Substitutions in an antibody Fv against a Larsenimonas quinol monooxygenase

Target sequence: MSITVIATIEAEEAHEKTVEKALRDVVSPSRDDAGCEMYVLSRDEDNSSLFVMLERWKDRSALKAHEQTPHYKTLMSTLKGKLVSVDIQVLDVLI

Starting antibody: VH: QVQLQESGPGLVKPSETLSLTCTVSGGSGSISKFNWGWIRQPPGKGLEWIGSIDKNGKTYYNPSLKSRVTISVDTSKNQFSLKMNSMTAADTAVYYCARIGKLKDPGNPSIVTLFFLYWGQGTLVTVSS VL: QSALTQPPSVSGAPGQRVAISCTGSSALIGPYKPVHWYQQLPRTAPKLLIYGGEFRRSGVPDRFSGSQSGTSASLVITGLQPEDEADYFCQSYEQSRKIVVFGTGTKVTVL

In silico complex, binder last:
Amino acid sequence: MSITVIATIEAEEAHEKTVEKALRDVVSPSRDDAGCEMYVLSRDEDNSSLFVMLERWKDRSALKAHEQTPHYKTLMSTLKGKLVSVDIQVLDVLI
Amino acid sequence: QVQLQESGPGLVKPSETLSLTCTVSGGSGSISKFNWGWIRQPPGKGLEWIGSIDKNGKTYYNPSLKSRVTISVDTSKNQFSLKMNSMTAADTAVYYCARIGKLKDPGNPSIVTLFFLYWGQGTLVTVSS
Amino acid sequence: QSALTQPPSVSGAPGQRVAISCTGSSALIGPYKPVHWYQQLPRTAPKLLIYGGEFRRSGVPDRFSGSQSGTSASLVITGLQPEDEADYFCQSYEQSRKIVVFGTGTKVTVL
């Protein structure tokens, strides 16, 4: 069963540009991960520090494997200490 | 910049219900995108968390206050509110609203922590006959 | 009954180092349970200084630092300034019970 992931990420004000760059840089290699069906970075229209990563994976095993990749671990390392809020929803795709 | 402003009565009689509203303004957009909390501070004393409401509308309350507290959101007015029943002199305090930050542990994303990013100025509520 | 204990007061002369401890149970402070710190200037609202155990909020001088070990956390102020005279509170989140716990508070006096 395919899954949707919605990751909402808010950067600390002083780190907004660094966070955006790190999020941009992870997109291309993540799209190449096995089972990745969609990986789209967006920014809130009103809050420039608020980002959303919209993802689709063929199953939970694909998502778990993505979280073990070097580019994901590099992202997590770069974001450390630069965020003030993170919310992640994992959803079963119905249609 | 995000601004939070508490409003409501400064004086409440014993046994009555306190009703406070927090109005959110400035740069962050809709109140429904974030998590919100209420904290109080009796004069000369420390901080006490009252409760929180998450962006999904789920509420969390201090167990010592849970039976008398309700937190709600009005997205059309960009406001969230606190109601506290059965007020006593012990409830005299400055009441703060705040926006909550939430982080997850990178090694175990099921592990979370919460903290208070932005605070209102506070409003003194005195319970006196 | 969750509690975070702080000394009631600490003091130092301008330029000195002061440290504020925050101790609690393993449910409140630990490797995956970071402590957050707030400064409250007289007659003002608290302001977040340190979150996630060690990360400074934007605009907070680097003379403020946070660390933790075991079930204890510490806020250190180096190069103490007169404007640092305030109350300081630690805070953690007890996830298993979904409750927020503030420390007892510490008054910092600049001599």

The site on the quinol monooxygenase centres on a strand running from Val84 to Ile88, with acidic residues nearby, including Glu10, Glu12 and Asp44. Antibody residues carry HC or LC for the heavy or light chain, and unprefixed residues belong to the target. Numbering is sequential along each chain. All structures and outcomes are computed, and none has been confirmed by experiment.

Q: Would LC Tyr51Asn be considered an affinity-maturing change?

A: Yes, it is predicted to mature affinity, and it is carried forward. The framework tyrosine hydrogen bonds to the Leu83 backbone and rests on Val84, whereas asparagine only grazes Leu83. These local losses do not explain the gain. The smaller residue may let the antibody settle differently, as HC Ser28 now reaches Asp46 and Asn47.

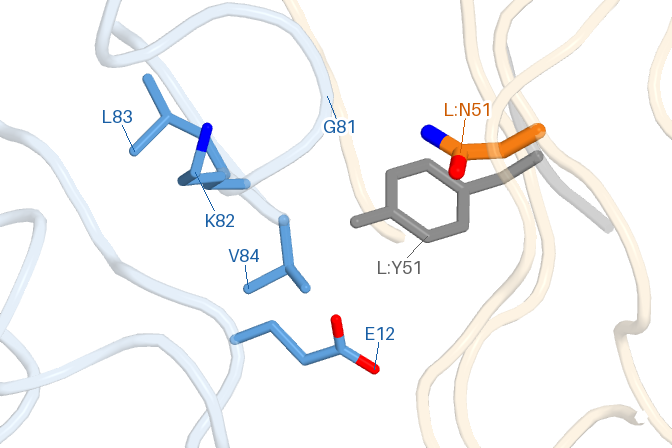
LC Tyr51Asn near Leu83 and Val84, with the old side chain gray, the new one orange and target residues blue. In every panel, a dashed line is a polar contact in that particular model; the text counts only contacts that most of the models share.

Q: What is the net effect on binding when the best design so far acquires LC Phe55Trp?

A: A large predicted loss. The CDR-L2 phenylalanine lies against Lys80 and Gly81, and with tryptophan the complex cannot be placed reliably. The larger ring may not fit against this target loop.

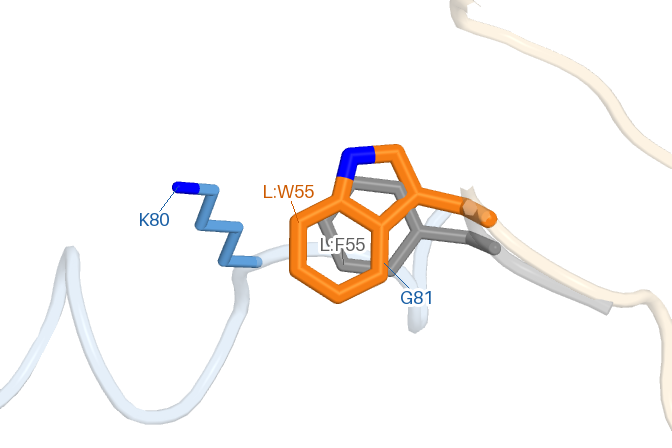
LC Phe55Trp beside Lys80 and Gly81.

Q: Does HC Phe115Ser leave affinity intact?

A: No, predicted affinity drops sharply. The CDR-H3 phenylalanine leans on Val84, while serine makes no lasting contact. The backbone hydrogen bond from HC Lys102 to Val84 also disappears, suggesting that the ring helps support the loop against the target strand.

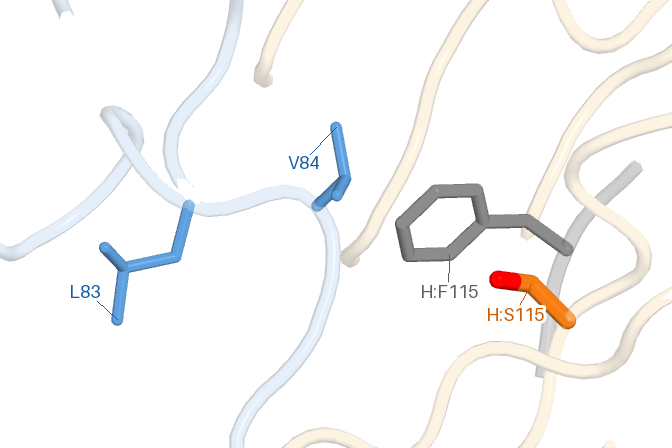
HC Phe115Ser beside Leu83 and Val84.

Q: Is the HC Phe115Val variant expected to keep, gain or lose binding?

A: It is expected to lose binding heavily, and no dependable bound arrangement emerges. Valine is hydrophobic but short and branched near the backbone, so nonpolar character alone seems unable to replace the ring beside Val84.

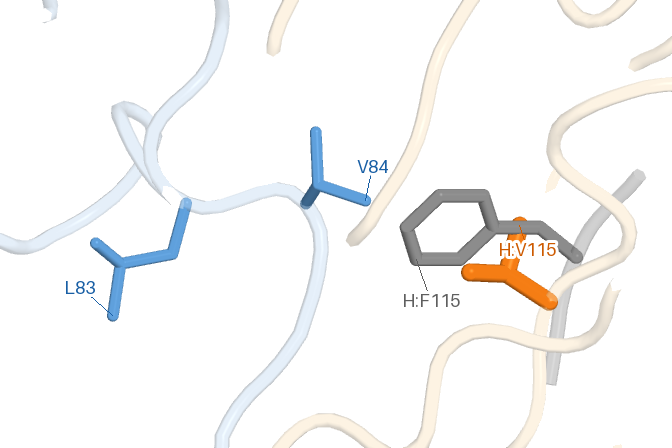
HC Phe115Val beside Leu83 and Val84.

Q: Would LC Asn51Leu count as affinity maturation?

A: No, it severely erodes predicted affinity. Asparagine brushes Leu83, while the leucine variant has no trustworthy placement. The residues are similar in size, so asparagine's polarity probably matters.

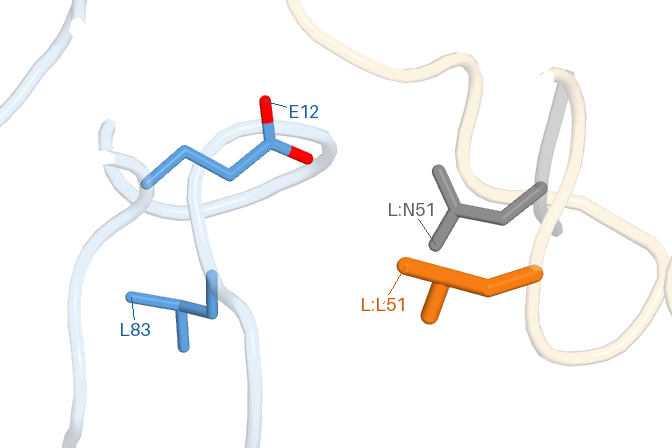
LC Asn51Leu near Glu12 and Leu83.

Q: What is the net effect of combining HC Phe34Tyr and HC Leu117Trp?

A: A net gain in predicted binding, and both are kept. In CDR-H1, phenylalanine only skims Glu10 and Asn47, whereas tyrosine, with its added hydroxyl, hydrogen bonds to Asn47 and rests on Leu50. In CDR-H3, leucine contacts Val84, while the broader tryptophan covers Glu12 too. Salt bridges also form from HC Lys33 to Asp46 and from HC Lys102 to Asp87. Neither substitution is tested alone, so the credit belongs to the pair.

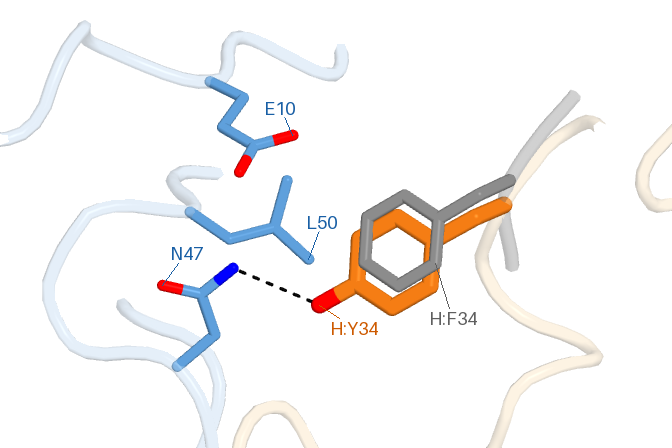
HC Phe34Tyr with Glu10, Asn47 and Leu50.

Q: Does affinity stay intact with HC Gly101Glu?

A: No, computed affinity falls steeply. The CDR-H3 glycine lightly touches Val84 and Ser85. Glutamate presses against Val84 but brings its negative charge close to Glu10, and HC Lys102 loses its backbone bond to Val84. Repulsion and crowding are both plausible causes.

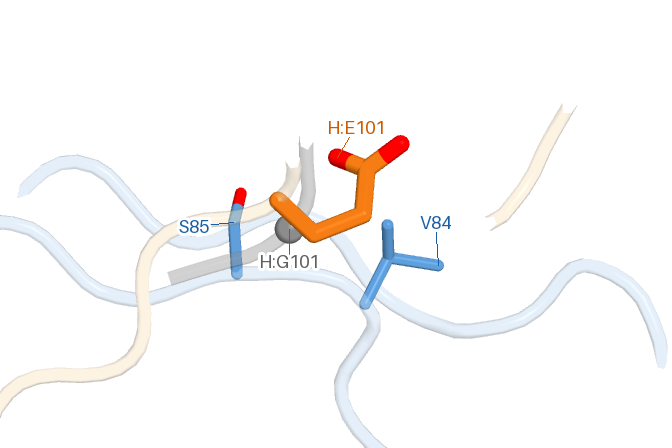
HC Gly101Glu beside Val84 and Ser85.

Q: Should a variant with HC Gly29Ser and HC Tyr34Leu keep, gain or lose binding?

A: It is expected to lose a great deal. Serine hydrogen bonds to Asn47, where glycine only grazed Asp46. Leucine, however, gives up tyrosine's contacts with Asn47 and Leu50 and scarcely reaches Glu10, while HC Lys33 loses its salt bridge to Asp46. Removing the tyrosine may be the cause, but the effects are not separated.

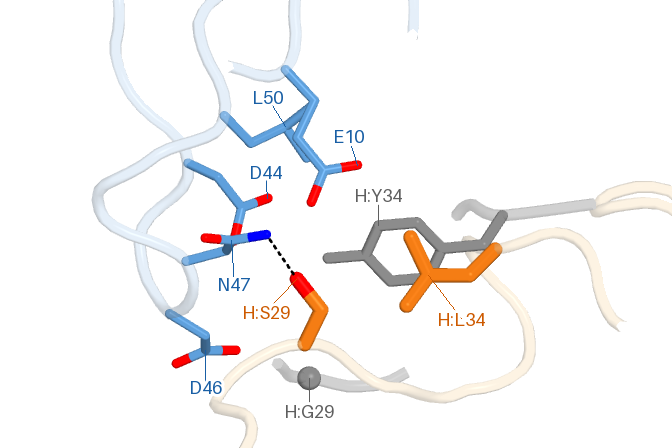
HC Gly29Ser and HC Tyr34Leu near Asp46, Asn47 and Leu50.

Q: Would LC Ser58Lys be an affinity-maturing change?

A: No, it is predicted to erode affinity greatly. The CDR-L2 serine hydrogen bonds to Glu12 through both backbone and side chain. Lysine might seem a natural partner for glutamate, yet the variant finds no reliable position on the target. A short hydrogen-bonding side chain apparently suits this spot better than a long, positive one.

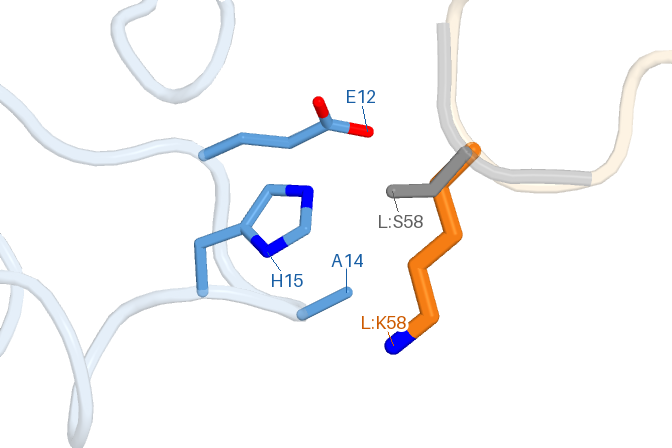
LC Ser58Lys, laid onto the earlier design's pose, near Glu12, Ala14 and His15.

Q: What is the net effect on binding of LC Arg57Ser?

A: A large net loss is predicted, and the bound arrangement becomes uncertain. This CDR-L2 arginine only brushes Glu12 in the best design so far, so its contacts do not explain the drop. Its positive charge may still help beside an acidic surface.

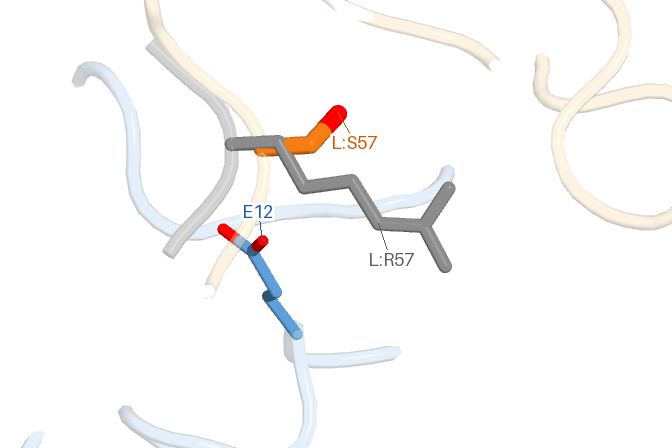
LC Arg57Ser beside Glu12.

Q: Do HC Lys55Tyr and LC Ser58Lys together leave affinity intact?

A: No, modelled affinity drops sharply, with no dependable complex to inspect. Beforehand, HC Lys55 in CDR-H2 skims Thr8 and Asp87, and LC Ser58 bonds to Glu12. LC Ser58Lys is very damaging alone, so this shows only that the tyrosine does not rescue it.

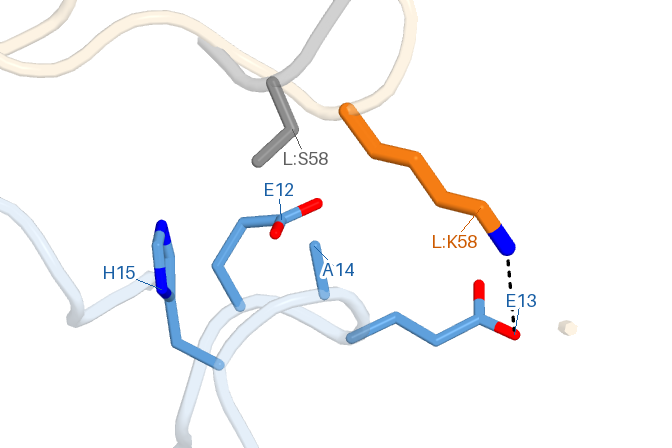
LC Ser58Lys with Glu12, Glu13, Ala14 and His15.

Q: Is HC Lys104Ser expected to keep, gain or lose binding?

A: It is expected to gain binding, and it joins the best design so far. The CDR-H3 lysine lies against Asp87 and Ile88, with a salt bridge to the former and a hydrogen bond to the latter's backbone. Serine instead bonds to the Val86 backbone through its own backbone and hydroxyl. HC Pro109 now meets Ile88, and LC Arg57 forms a salt bridge with Glu12. A shorter side chain may let the loop sit better along the strand.

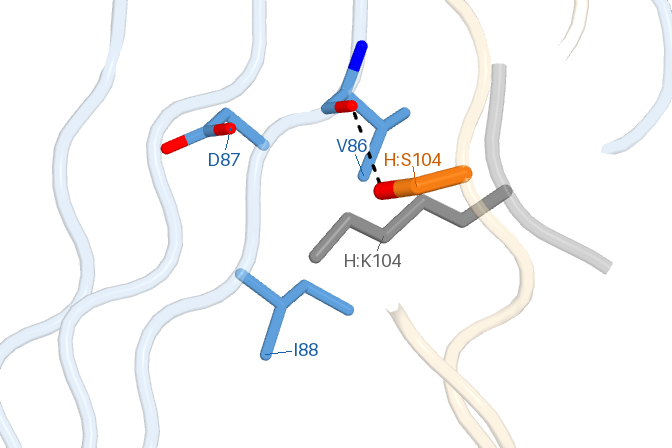
HC Lys104Ser along Val86, Asp87 and Ile88.

Q: Would HC Ser28Thr mature affinity?

A: No, predicted affinity stays about flat, and serine is retained. Either residue at this CDR-H1 position rests against Asn47, so the extra methyl group seems to add little.

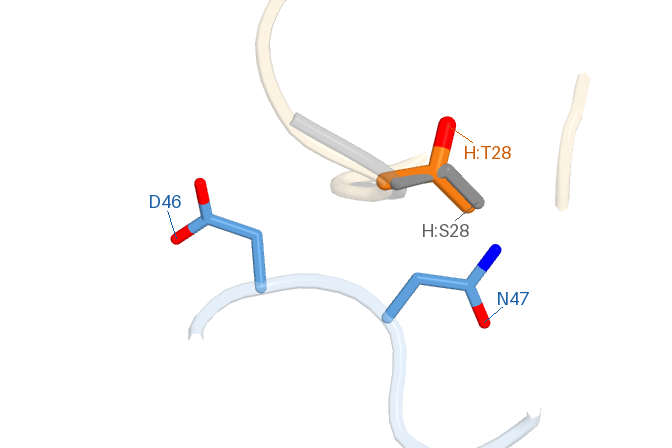
HC Ser28Thr beside Asp46 and Asn47.

Q: What is the net effect when the best design so far takes HC Ser104Ala?

A: Essentially none is predicted, so serine stays. Alanine loses the hydrogen bonds to Val86 and only grazes it. This suggests that serine's advantage over lysine comes from small size or removal of the charge, more than from those bonds.

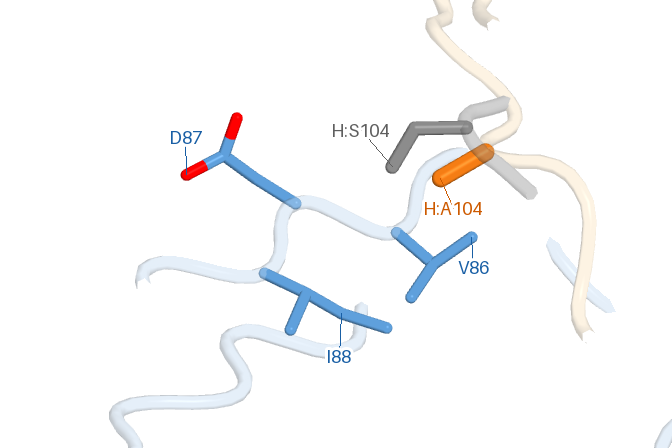
HC Ser104Ala along Val86, Asp87 and Ile88.

Q: Does LC Lys98Ser leave affinity intact?

A: Yes, predicted affinity is about the same, and the substitution is not adopted. Neither residue at this CDR-L3 position holds a contact with the target. Elsewhere, HC Ser104 loses its bonds to Val86, again suggesting that they are dispensable.

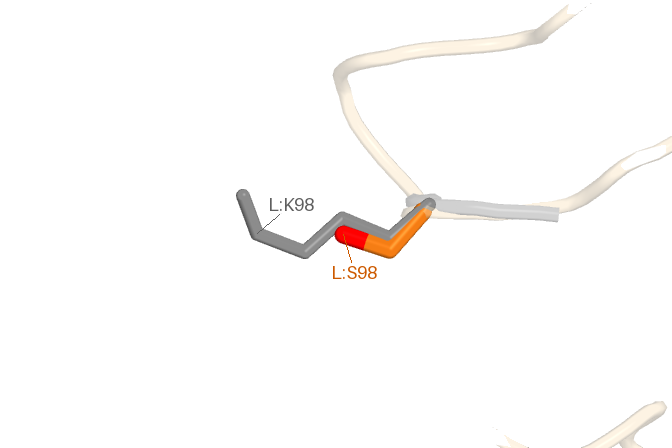
LC Lys98Ser, with no target residue close enough to be drawn.

Q: Is a variant with HC Arg99Tyr and HC Gly101Asn likely to keep, gain or lose binding?

A: A large loss is expected. Tyrosine replaces the CDR-H3 arginine's salt bridge to Glu10 with a hydrogen bond. Asparagine, unlike glycine, presses on Val84 and bonds to its backbone, but HC Lys102 loses its own backbone bond there, and LC Arg57 lets go of Glu12 and Gly81. The lost charge, the added bulk or both could be responsible.

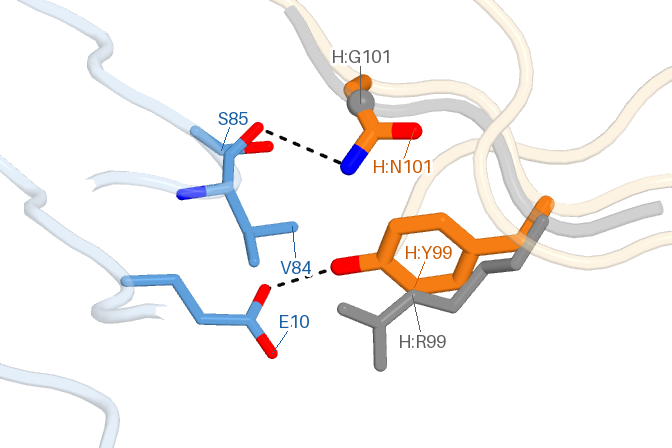
HC Arg99Tyr and HC Gly101Asn near Glu10, Val84 and Ser85.

Q: Would HC Phe115Leu with LC Ser58Glu be considered affinity-maturing?

A: No, the pair erodes predicted affinity. Leucine only skims Val84, as phenylalanine does at this stage. Glutamate keeps the backbone bond to Glu12 and touches Ala14, but trades serine's hydroxyl bond for a like charge beside Glu12, and LC Arg57 loses its salt bridge there. Repulsion is a plausible cause, although the leucine may contribute.

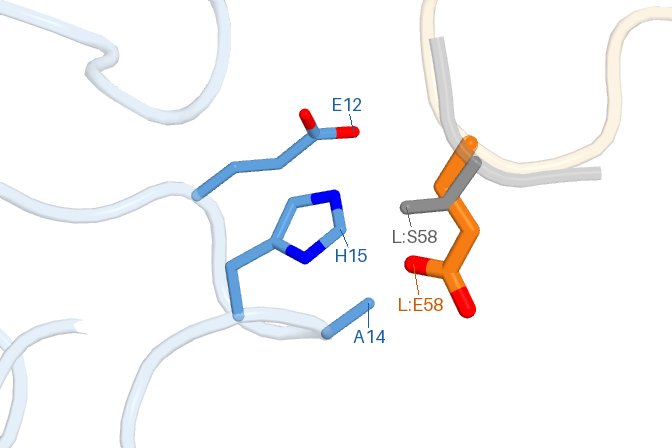
LC Ser58Glu near Glu12, Ala14 and His15.

The best design overall carries LC Tyr51Asn, HC Phe34Tyr, HC Leu117Trp and HC Lys104Ser, and is predicted to bind far better than the starting antibody.

Final sequence: VH: QVQLQESGPGLVKPSETLSLTCTVSGGSGSISKYNWGWIRQPPGKGLEWIGSIDKNGKTYYNPSLKSRVTISVDTSKNQFSLKMNSMTAADTAVYYCARIGKLSDPGNPSIVTLFFWYWGQGTLVTVSS VL: QSALTQPPSVSGAPGQRVAISCTGSSALIGPYKPVHWYQQLPRTAPKLLINGGEFRRSGVPDRFSGSQSGTSASLVITGLQPEDEADYFCQSYEQSRKIVVFGTGTKVTVL

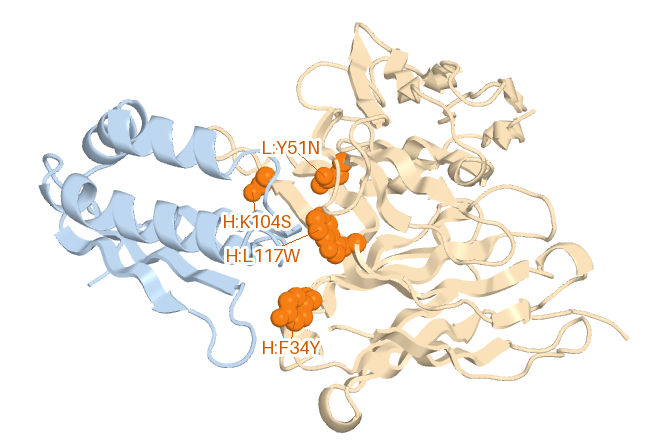
The final complex, with the target pale blue, the antibody pale orange and side chains that differ from the start as orange spheres.

The predictions favor a binder that lays CDR-H3 along the target strand, with HC Lys102 pairing backbone to backbone with Val84 and Val86. Nonpolar rings surround this pairing: HC Trp117 covers Glu12, Leu83 and Val84, HC Pro106 and HC Pro109 meet Ile88, and LC Phe55 lies on Lys80 and Gly81. Positive side chains answer the target's acids, with HC Lys33 at Asp44 and Asp46, HC Arg99 at Glu10, HC Lys102 at Asp87 and LC Arg57 at Glu12. HC Tyr34 and LC Ser58 supply hydrogen bonds to Asn47 and Glu12, respectively.

The predictions also favor glycine at HC 101, serine or alanine at HC 104, asparagine at LC 51 and phenylalanine at HC 115, even where direct contact is slight. They argue against acidic residues near Glu10 or Glu12, a larger ring at LC 55, lysine at LC 58, leucine at LC 51, and small replacements for HC Phe115 or LC Arg57.